# A nanobody against a halobacterial FkbM methyltransferase domain

## The starting design

The starting design is a nanobody that meets its target mainly through CDR3. The target is a methyltransferase FkbM domain-containing protein from Halobacteria, possibly just one domain of it. All structures and binding outcomes here come from computation, and none is measured.

Target sequence: MNHRLYELYNRVIGIVQEQGVVELFKQSTHHLHNHYVAPKLPRTTANYNGIKVQAARYFDPYLSWRNKDLPNYESGIVSGLEEHVRPGDRIAIVGGGWGVTAVKAAQETGSTGEVIVYEGSIQEVKHVEDTIKKNDVQNRVEVIHSIVGPHISLRGKPGEASQISPEELPECDVLELDCEGSEIEILENLFIRPRAIVVETHGINGAPSSKVEDLLKNLSYSITSKQIADKGNTEMCIENDIYVLAAVQE

Starting nanobody: QVQLQESGGGLVQAGDSLRLSCAASGRTSHLRVSGWFRQAPGKEREFVAGISLKDGSTHYADFVKGRFTISRDNVKNTVYLQMNSLKPEDTAVYYCAAKQWKRIPSEEERYDYWGQGTQVTVSS

A model of the two together, with the target as the first chain:
Amino acid sequence: MNHRLYELYNRVIGIVQEQGVVELFKQSTHHLHNHYVAPKLPRTTANYNGIKVQAARYFDPYLSWRNKDLPNYESGIVSGLEEHVRPGDRIAIVGGGWGVTAVKAAQETGSTGEVIVYEGSIQEVKHVEDTIKKNDVQNRVEVIHSIVGPHISLRGKPGEASQISPEELPECDVLELDCEGSEIEILENLFIRPRAIVVETHGINGAPSSKVEDLLKNLSYSITSKQIADKGNTEMCIENDIYVLAAVQE
Amino acid sequence: QVQLQESGGGLVQAGDSLRLSCAASGRTSHLRVSGWFRQAPGKEREFVAGISLKDGSTHYADFVKGRFTISRDNVKNTVYLQMNSLKPEDTAVYYCAAKQWKRIPSEEERYDYWGQGTQVTVSS
Repeated sequence: MNHRLYELYNRVIGIVQEQGVVELFKQSTHHLHNHYVAPKLPRTTANYNGIKVQAARYFDPYLSWRNKDLPNYESGIVSGLEEHVRPGDRIAIVGGGWGVTAVKAAQETGSTGEVIVYEGSIQEVKHVEDTIKKNDVQNRVEVIHSIVGPHISLRGKPGEASQISPEELPECDVLELDCEGSEIEILENLFIRPRAIVVETHGINGAPSSKVEDLLKNLSYSITSKQIADKGNTEMCIENDIYVLAAVQE
Repeated sequence: QVQLQESGGGLVQAGDSLRLSCAASGRTSHLRVSGWFRQAPGKEREFVAGISLKDGSTHYADFVKGRFTISRDNVKNTVYLQMNSLKPEDTAVYYCAAKQWKRIPSEEERYDYWGQGTQVTVSS
């Protein structure tokens, strides 16, 4: 690379950052892009741990889309599903995200298997529905817009039937939990006994890995693996006790 | 818990029609598929027809297409099997089945709840 071009580039960047006017122009352009342009641009297909997702908009003005693929996306849960899902399995998933684990489960269980996804966020329901369709597994995946959570807090509110209790989870072969801290309450109130459970821990959000391990053992499950939840964020996961535990019924 | 109760069986002559009913009770809001199976003496239980409780789509065994029609009444939590042009070969115990998962399989092991069965006898 030409040394003078690099020095000129750095000088231009420095002047731009020091002149609040140019920064205001960049922020205003970003706002206008996100409000008026991005919704009209074609979406790009990205690869999240081997699964096609329609995640990114084309032409980000800050050029941040260069690394749109996330090969380690939810690597811990995907690994747990790869290890424990068998052809014909019924899989229940609590926490849908981008739908990557739903597609992975549907691919591993095959044409005779079935997947149900519980997702409380309407935005993430749409992401999951788009992703299962893009990967041609929509015929074996049902997405349910519901929160799996505490039974008591919703009593007495007629017309808000968007929540189910953990006791209402269907009989299944594999249960995946990635629900941002509700994992402990779900496990404490679990009536079903899937062959395998794959659960992400959230140590600072009320689901520490040691407590999840103890609950699984008390339910007569043997831990088969403990992995960092996201290999692309190893230090953050370790610091915040974010692991994936896979366990099988003894 | 879901309970299924069949009704409408009986003795009829060849060429007659019968309508079987399957009433569901208990935790029925989670059901996704209901279906009918039959078992003739000395034979294995076989799929007859299935219906999605959500969108009404149907699936029929090859041997009964055109003669039997499955339908639903979600208000009554009841599924029906209209059997026309009955033959002696249709003589069997007819079972209602249901499941909480959305696919309509022909394999009996994929169904979670079963009724007690209702006898259908077709005389020549």

Numbering runs sequentially along each chain, not by an antibody scheme.

The binder's Trp101 lies against the target's strand residues Arg90, Ile91, Glu114, Val115 and Ile116, and its loop residues Pro170 and Cys172. Backbone hydrogen bonds tie the binder's Lys102 and Arg103 to target Glu114, and its Arg110 to target Arg90. Salt bridges join the binder's Lys99 to target Glu114, its Asp112 to target Arg90, and its Arg32 (CDR1) and Lys54 (CDR2) to target Glu142.

Each variant adds mutations to the incumbent, the best design so far, and is compared with it.

## CDR3 along the target's strands

Variant 1 combines K99Q, K102H and D112Y. Lys99 and Asp112 pair with the target's Glu114 and Arg90, while Lys102 hydrogen-bonds to the target backbone at Gln138 and Val141. The prediction is a large loss for binding. No reliable pose emerges. Removing both salt bridges may contribute, but the mutations cannot be judged separately.

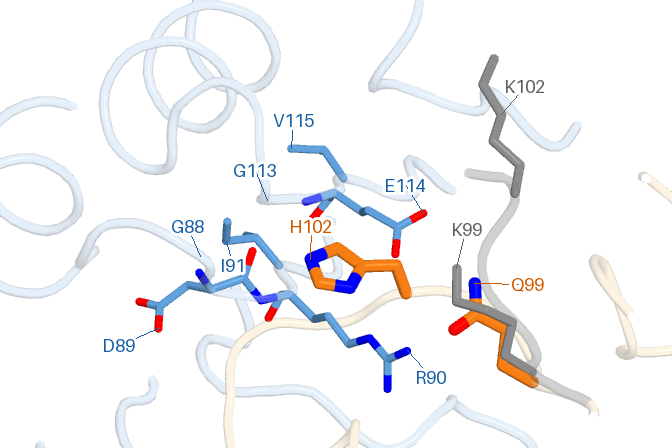
K102H and K99Q are overlaid on the earlier pose near target Arg90 and Glu114, with old side chains gray, new ones orange and target residues blue. Here and below, any dashes link polar atoms that lie close in one sampled model; some don't hold up in repeat predictions, and the text doesn't count them.

Variant 2 makes K99D, K102N and R103L. Besides the lysines, it replaces an arginine that rests on target Glu114 and hydrogen-bonds to the backbone of target Ser111. Carrying these, the binder is expected to attach far less firmly. The complex cannot be modelled with confidence. CDR3 loses much of its positive charge and gains an acid near target Glu114, plausibly a poor match.

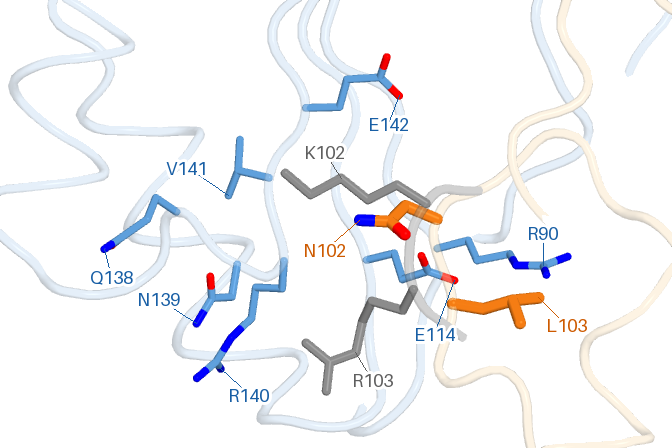
R103L and K102N are overlaid on the earlier pose beside target Arg90, Glu114 and Gln138 to Glu142.

Variant 3 pairs K102M with E108P. Lys102 reaches the target backbone at Gln138 and Val141, whereas Glu108 has no lasting contact. If we introduce both, we see tighter predicted binding, and this becomes the incumbent. Met102 keeps the backbone bond to target Glu114 and lies along target Asn139, Arg140, Val141 and Glu142. The binder's Arg110 also settles against target Gly88. Methionine's flexible, nonpolar chain may suit this surface, but Pro108, though out of contact, could help by stiffening the loop.

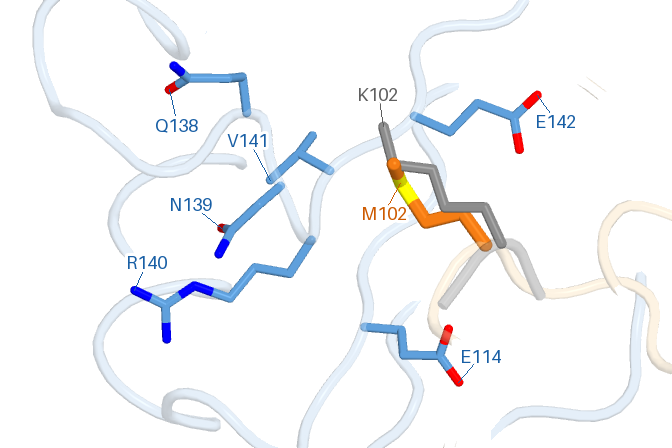
K102M is shown with target Glu114 and Gln138 to Glu142.

Variant 4 brings D55S, M102K and R103N. Asp55 in CDR2 makes no steady contact, Met102 covers target Asn139 to Glu142, and Arg103 bonds to the target backbone at Ser111 and Thr112. Predicted affinity is compromised. Ser55 stays clear of the target. Lys102 recovers its earlier hydrogen bonds but packs only on target Glu142, and the shorter Asn103 bonds to target Glu114 without reaching the Ser111 loop. Reduced coverage at either position could account for the loss.

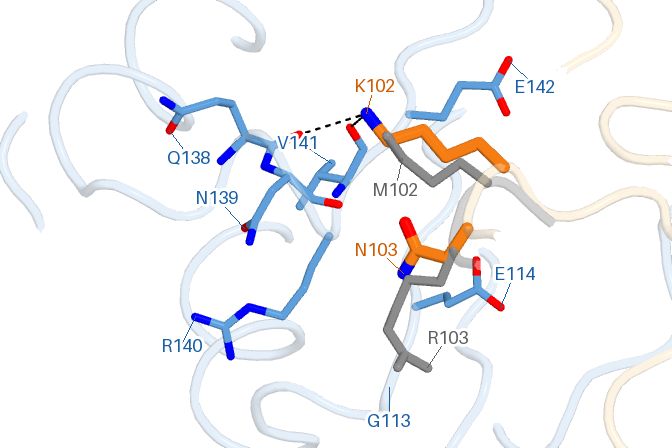
M102K and R103N are shown with target Gly113, Glu114 and Gln138 to Glu142.

Variant 5 tries R103D, R110H and D112G. The arginines hold the target's loop backbone around Gly88, Ser111 and Thr112, and Asp112 pairs with target Arg90. With these mutations, computed binding comes out much weaker than for the incumbent. There is no dependable pose. Shorter side chains probably cannot reach those loops, and Asp103 may be repelled by target Glu114.

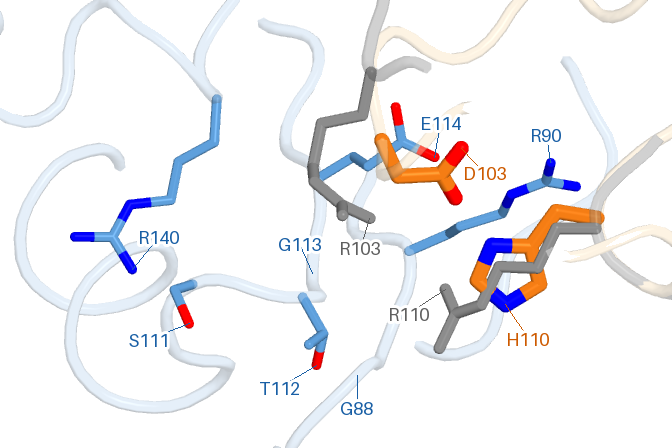
R103D and R110H are overlaid on the earlier pose near target Gly88, Arg90 and Ser111 to Glu114.

## CDR1 and the flanks of CDR3

Variant 6 joins H30F to M102R. His30 only grazes target Glu168, while Met102 lies along target Asn139 to Glu142. This is a predicted loss for binding. Phe30 finds target Ile164, and Arg102 behaves like the original lysine, bonding to the target backbone at Gln138 and Val141. Giving up methionine's packing may outweigh the new contacts, though the phenylalanine could also be responsible.

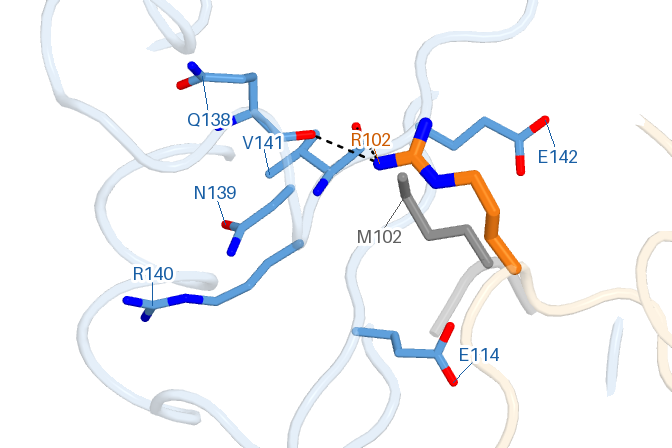
M102R is shown with target Glu114 and Gln138 to Glu142.

Variant 7 introduces R27Y, R103Y and D112Y. Arg27 rests on target Glu168, Arg103 on target Thr112 and Glu114, and Asp112 pairs with target Arg90. Carrying the tyrosines, the binder is modelled to hold much less firmly. No convincing pose is found. Bulky, neutral rings are likely poor substitutes for charges that each face an opposite charge on the target.

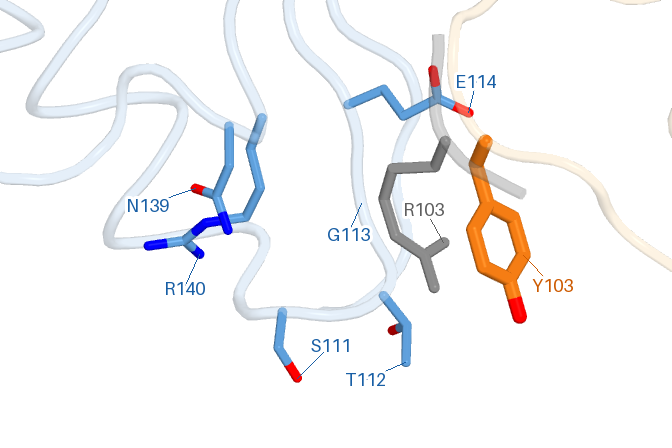
R103Y is shown with target Ser111 to Glu114, Asn139 and Arg140.

Variant 8 consists of P105S and D112E. Pro105 has no stable contact, and Asp112 forms the salt bridge to target Arg90. Introducing them gives looser predicted binding. Ser105 stays out of contact, while Glu112 leaves the target's Arg90 for its Pro170. The binder's Lys99 also loses its bridge to target Glu114. The longer acid may disturb this charge network in a loop that still contains Lys99.

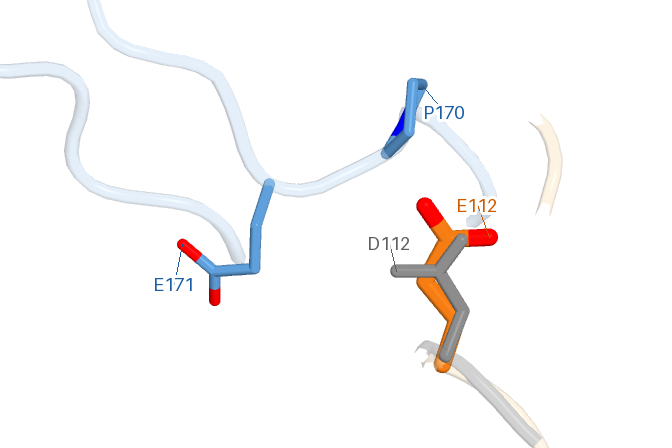
D112E is shown beside target Pro170 and Glu171, with the old binder overlaid on the new pose.

## The CDR3 residues beside target Glu114

Variant 9 makes S52N, M102K and R103L. Ser52 in CDR2 has no regular contact, Met102 covers target Asn139 to Glu142, and Arg103 holds target Ser111 and Thr112. Predicted affinity is essentially unaltered, and the incumbent stays. Asn52 remains uninvolved, and both backbone bonds to target Glu114 survive. Lys102 bonds to target Gln138 and Val141, while Leu103 packs on target Glu114 and Arg140, perhaps offsetting the lost loop contacts. Neither Met102 nor Arg103 appears indispensable.

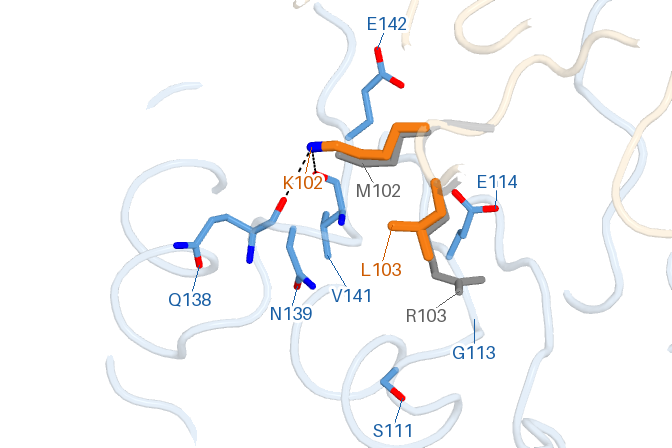
M102K and R103L are shown with target Ser111, Glu114, Gln138, Asn139, Val141 and Glu142.

Variant 10 combines M102I, R103A and R110H. The outgoing side chains touch the target at Asn139 to Glu142, at Ser111 and Thr112, and around Gly88, respectively. With these, predicted binding falls far below the incumbent's. Ile102 packs only on target Val141 and Glu142. Ala103 and His110 retain just their backbone bonds to target Glu114 and Arg90. Backbone pairing alone seems insufficient without side chains reaching the surrounding surface.

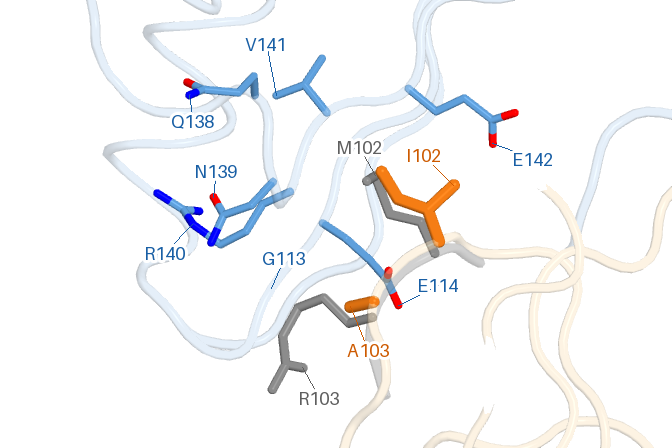
M102I and R103A are shown with target Gly113, Glu114 and Gln138 to Glu142.

Variant 11 pairs M102H with R103L, again replacing the methionine along target Asn139 to Glu142 and the arginine at target Ser111 and Thr112. The computed result is a loss for binding. His102 bonds to the backbone of target Arg140 and packs from there to Glu142. Leu103 touches only target Glu114, without the Arg140 contact seen in variant 9. How well leucine serves may therefore depend on its neighbor.

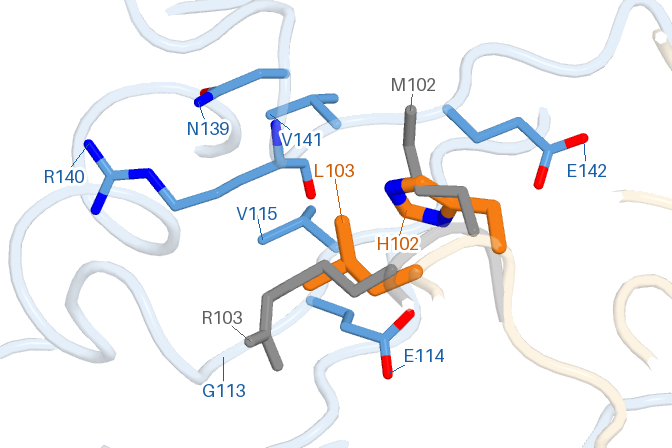
M102H and R103L are shown with target Gly113 to Val115 and Asn139 to Glu142.

## CDR1 and the surface around target Glu168

Variant 12 brings H30L, K99S and D112E. His30 brushes target Glu168. Lys99 pairs with target Glu114 but sits near the like-charged target Arg90, the partner of Asp112. Carrying these mutations, the binder is predicted to attach more firmly, and it becomes the incumbent.

Leu30 packs on target Glu168, and this time Glu112 bridges to target Arg90, which Ser99 scarcely touches. The binder's Gln100 gains contacts with target Glu168 and Pro170, and its Trp101 reaches target Ala92. Removing Lys99 may relieve repulsion and make room for the glutamate. Variants 1 and 2 also removed it, but with different replacements and companions, so any benefit seems to depend on context.

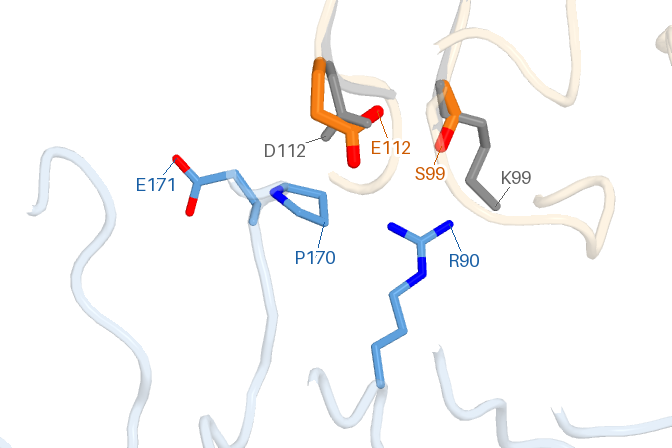
D112E and K99S are shown with target Arg90, Pro170 and Glu171, with the old binder overlaid on the new pose.

Variant 13 tries R32Y, Q100R and R103E. Arg32 pairs with target Glu142, Gln100 contacts target Glu168 and Pro170, and Arg103 lies on target Thr112 and Glu114. If we introduce these, we expect much looser binding. No trustworthy pose results. A lost salt bridge, a bulkier residue at 100 and an acid facing target Glu114 are all plausible causes.

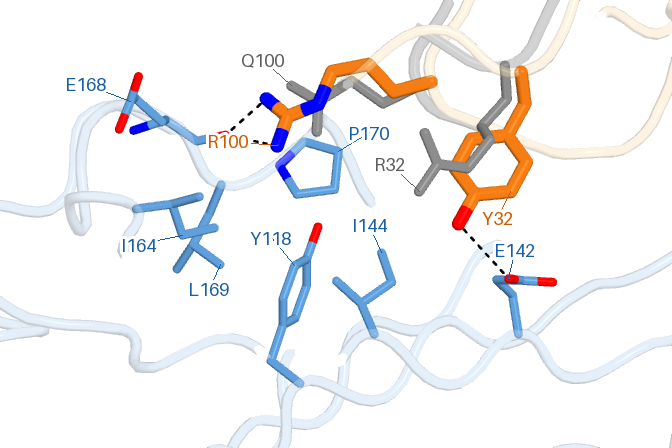
Q100R and R32Y are shown with target Tyr118, Glu142, Ile144, Ile164 and Glu168 to Pro170.

Variant 14 makes L30R and R32D. Leu30 rests on target Glu168, and Arg32 bridges to target Glu142. Modelled affinity is compromised. Arg30 hydrogen-bonds to target Ser146 and Ser162 and packs on target Ile164, but the binder's Gln100 loses its bond to target Glu168. Asp32 now sits close to target Glu142, and turning attraction into repulsion is the likeliest explanation.

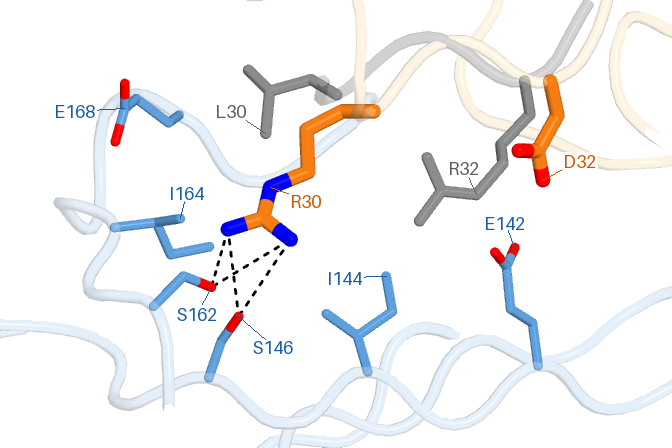
L30R and R32D are shown with target Glu142, Ile144, Ser146, Ser162, Ile164 and Glu168.

Variant 15 combines S29D, V33T and P105S. Ser29 and Val33 have no persistent contacts, and Pro105 just skims target Arg90. With these, computed binding comes out stronger than for the incumbent, and they are kept. None of the new residues steadily touches the target, and the binder's Arg103 stops packing on target Glu114, so contacts do not explain the gain. P105S also appears in the weaker variant 8 and cannot be credited alone.

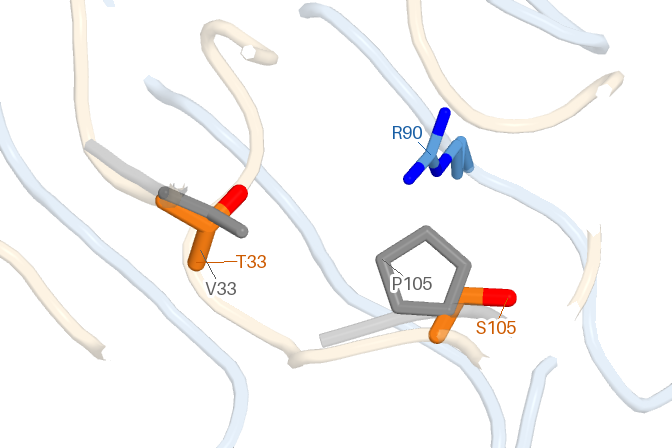
P105S and V33T are shown with target Arg90.

## The resulting complex

The best design overall is variant 15, which carries S29D, H30L, V33T, K99S, K102M, P105S, E108P and D112E. Its interface is confidently modelled, and its predicted binding is far stronger than the starting design's.

Final nanobody: QVQLQESGGGLVQAGDSLRLSCAASGRTDLLRTSGWFRQAPGKEREFVAGISLKDGSTHYADFVKGRFTISRDNVKNTVYLQMNSLKPEDTAVYYCAASQWMRISSEPERYEYWGQGTQVTVSS

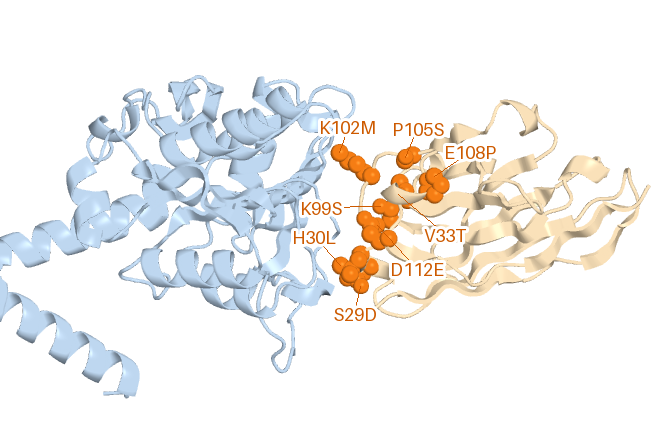
The whole final complex shows the target in pale blue, the binder in pale orange and side chains that differ from the start as orange spheres.

## What this target wants

The predictions favor a CDR3 that pairs its backbone with target Glu114 and Arg90 and covers the nearby surface with side chains. The binder's Trp101 sits centrally, between those strands and the target's Pro170 to Cys172 loop, although no variant tests its replacement. Methionine is favored at binder position 102, along target Arg140 and Val141, and arginine at 103, reaching target Ser111 and Thr112. Lysine and leucine can stand in for them in one combination. The binder's Arg110 holds target Gly88 and, in the final model, bridges to target Asp173.

In CDR1, the favored residues are Arg32 facing target Glu142, Arg27 facing target Glu168, and Leu30 against target Ile164 and Glu168. The binder's Gln100 adds a bond to the backbone of target Glu168. A small Ser99 accompanies an acid at binder position 112, though Glu112 ends up against target Glu171, so its bridge to target Arg90 may be optional.

The predictions disfavor acids at binder positions 32, 99 and 103, histidine at 110, tyrosine or glycine at 112, and shortening both CDR3 arginines together. Every variant changes several residues, so these preferences are best supported in the combinations tried.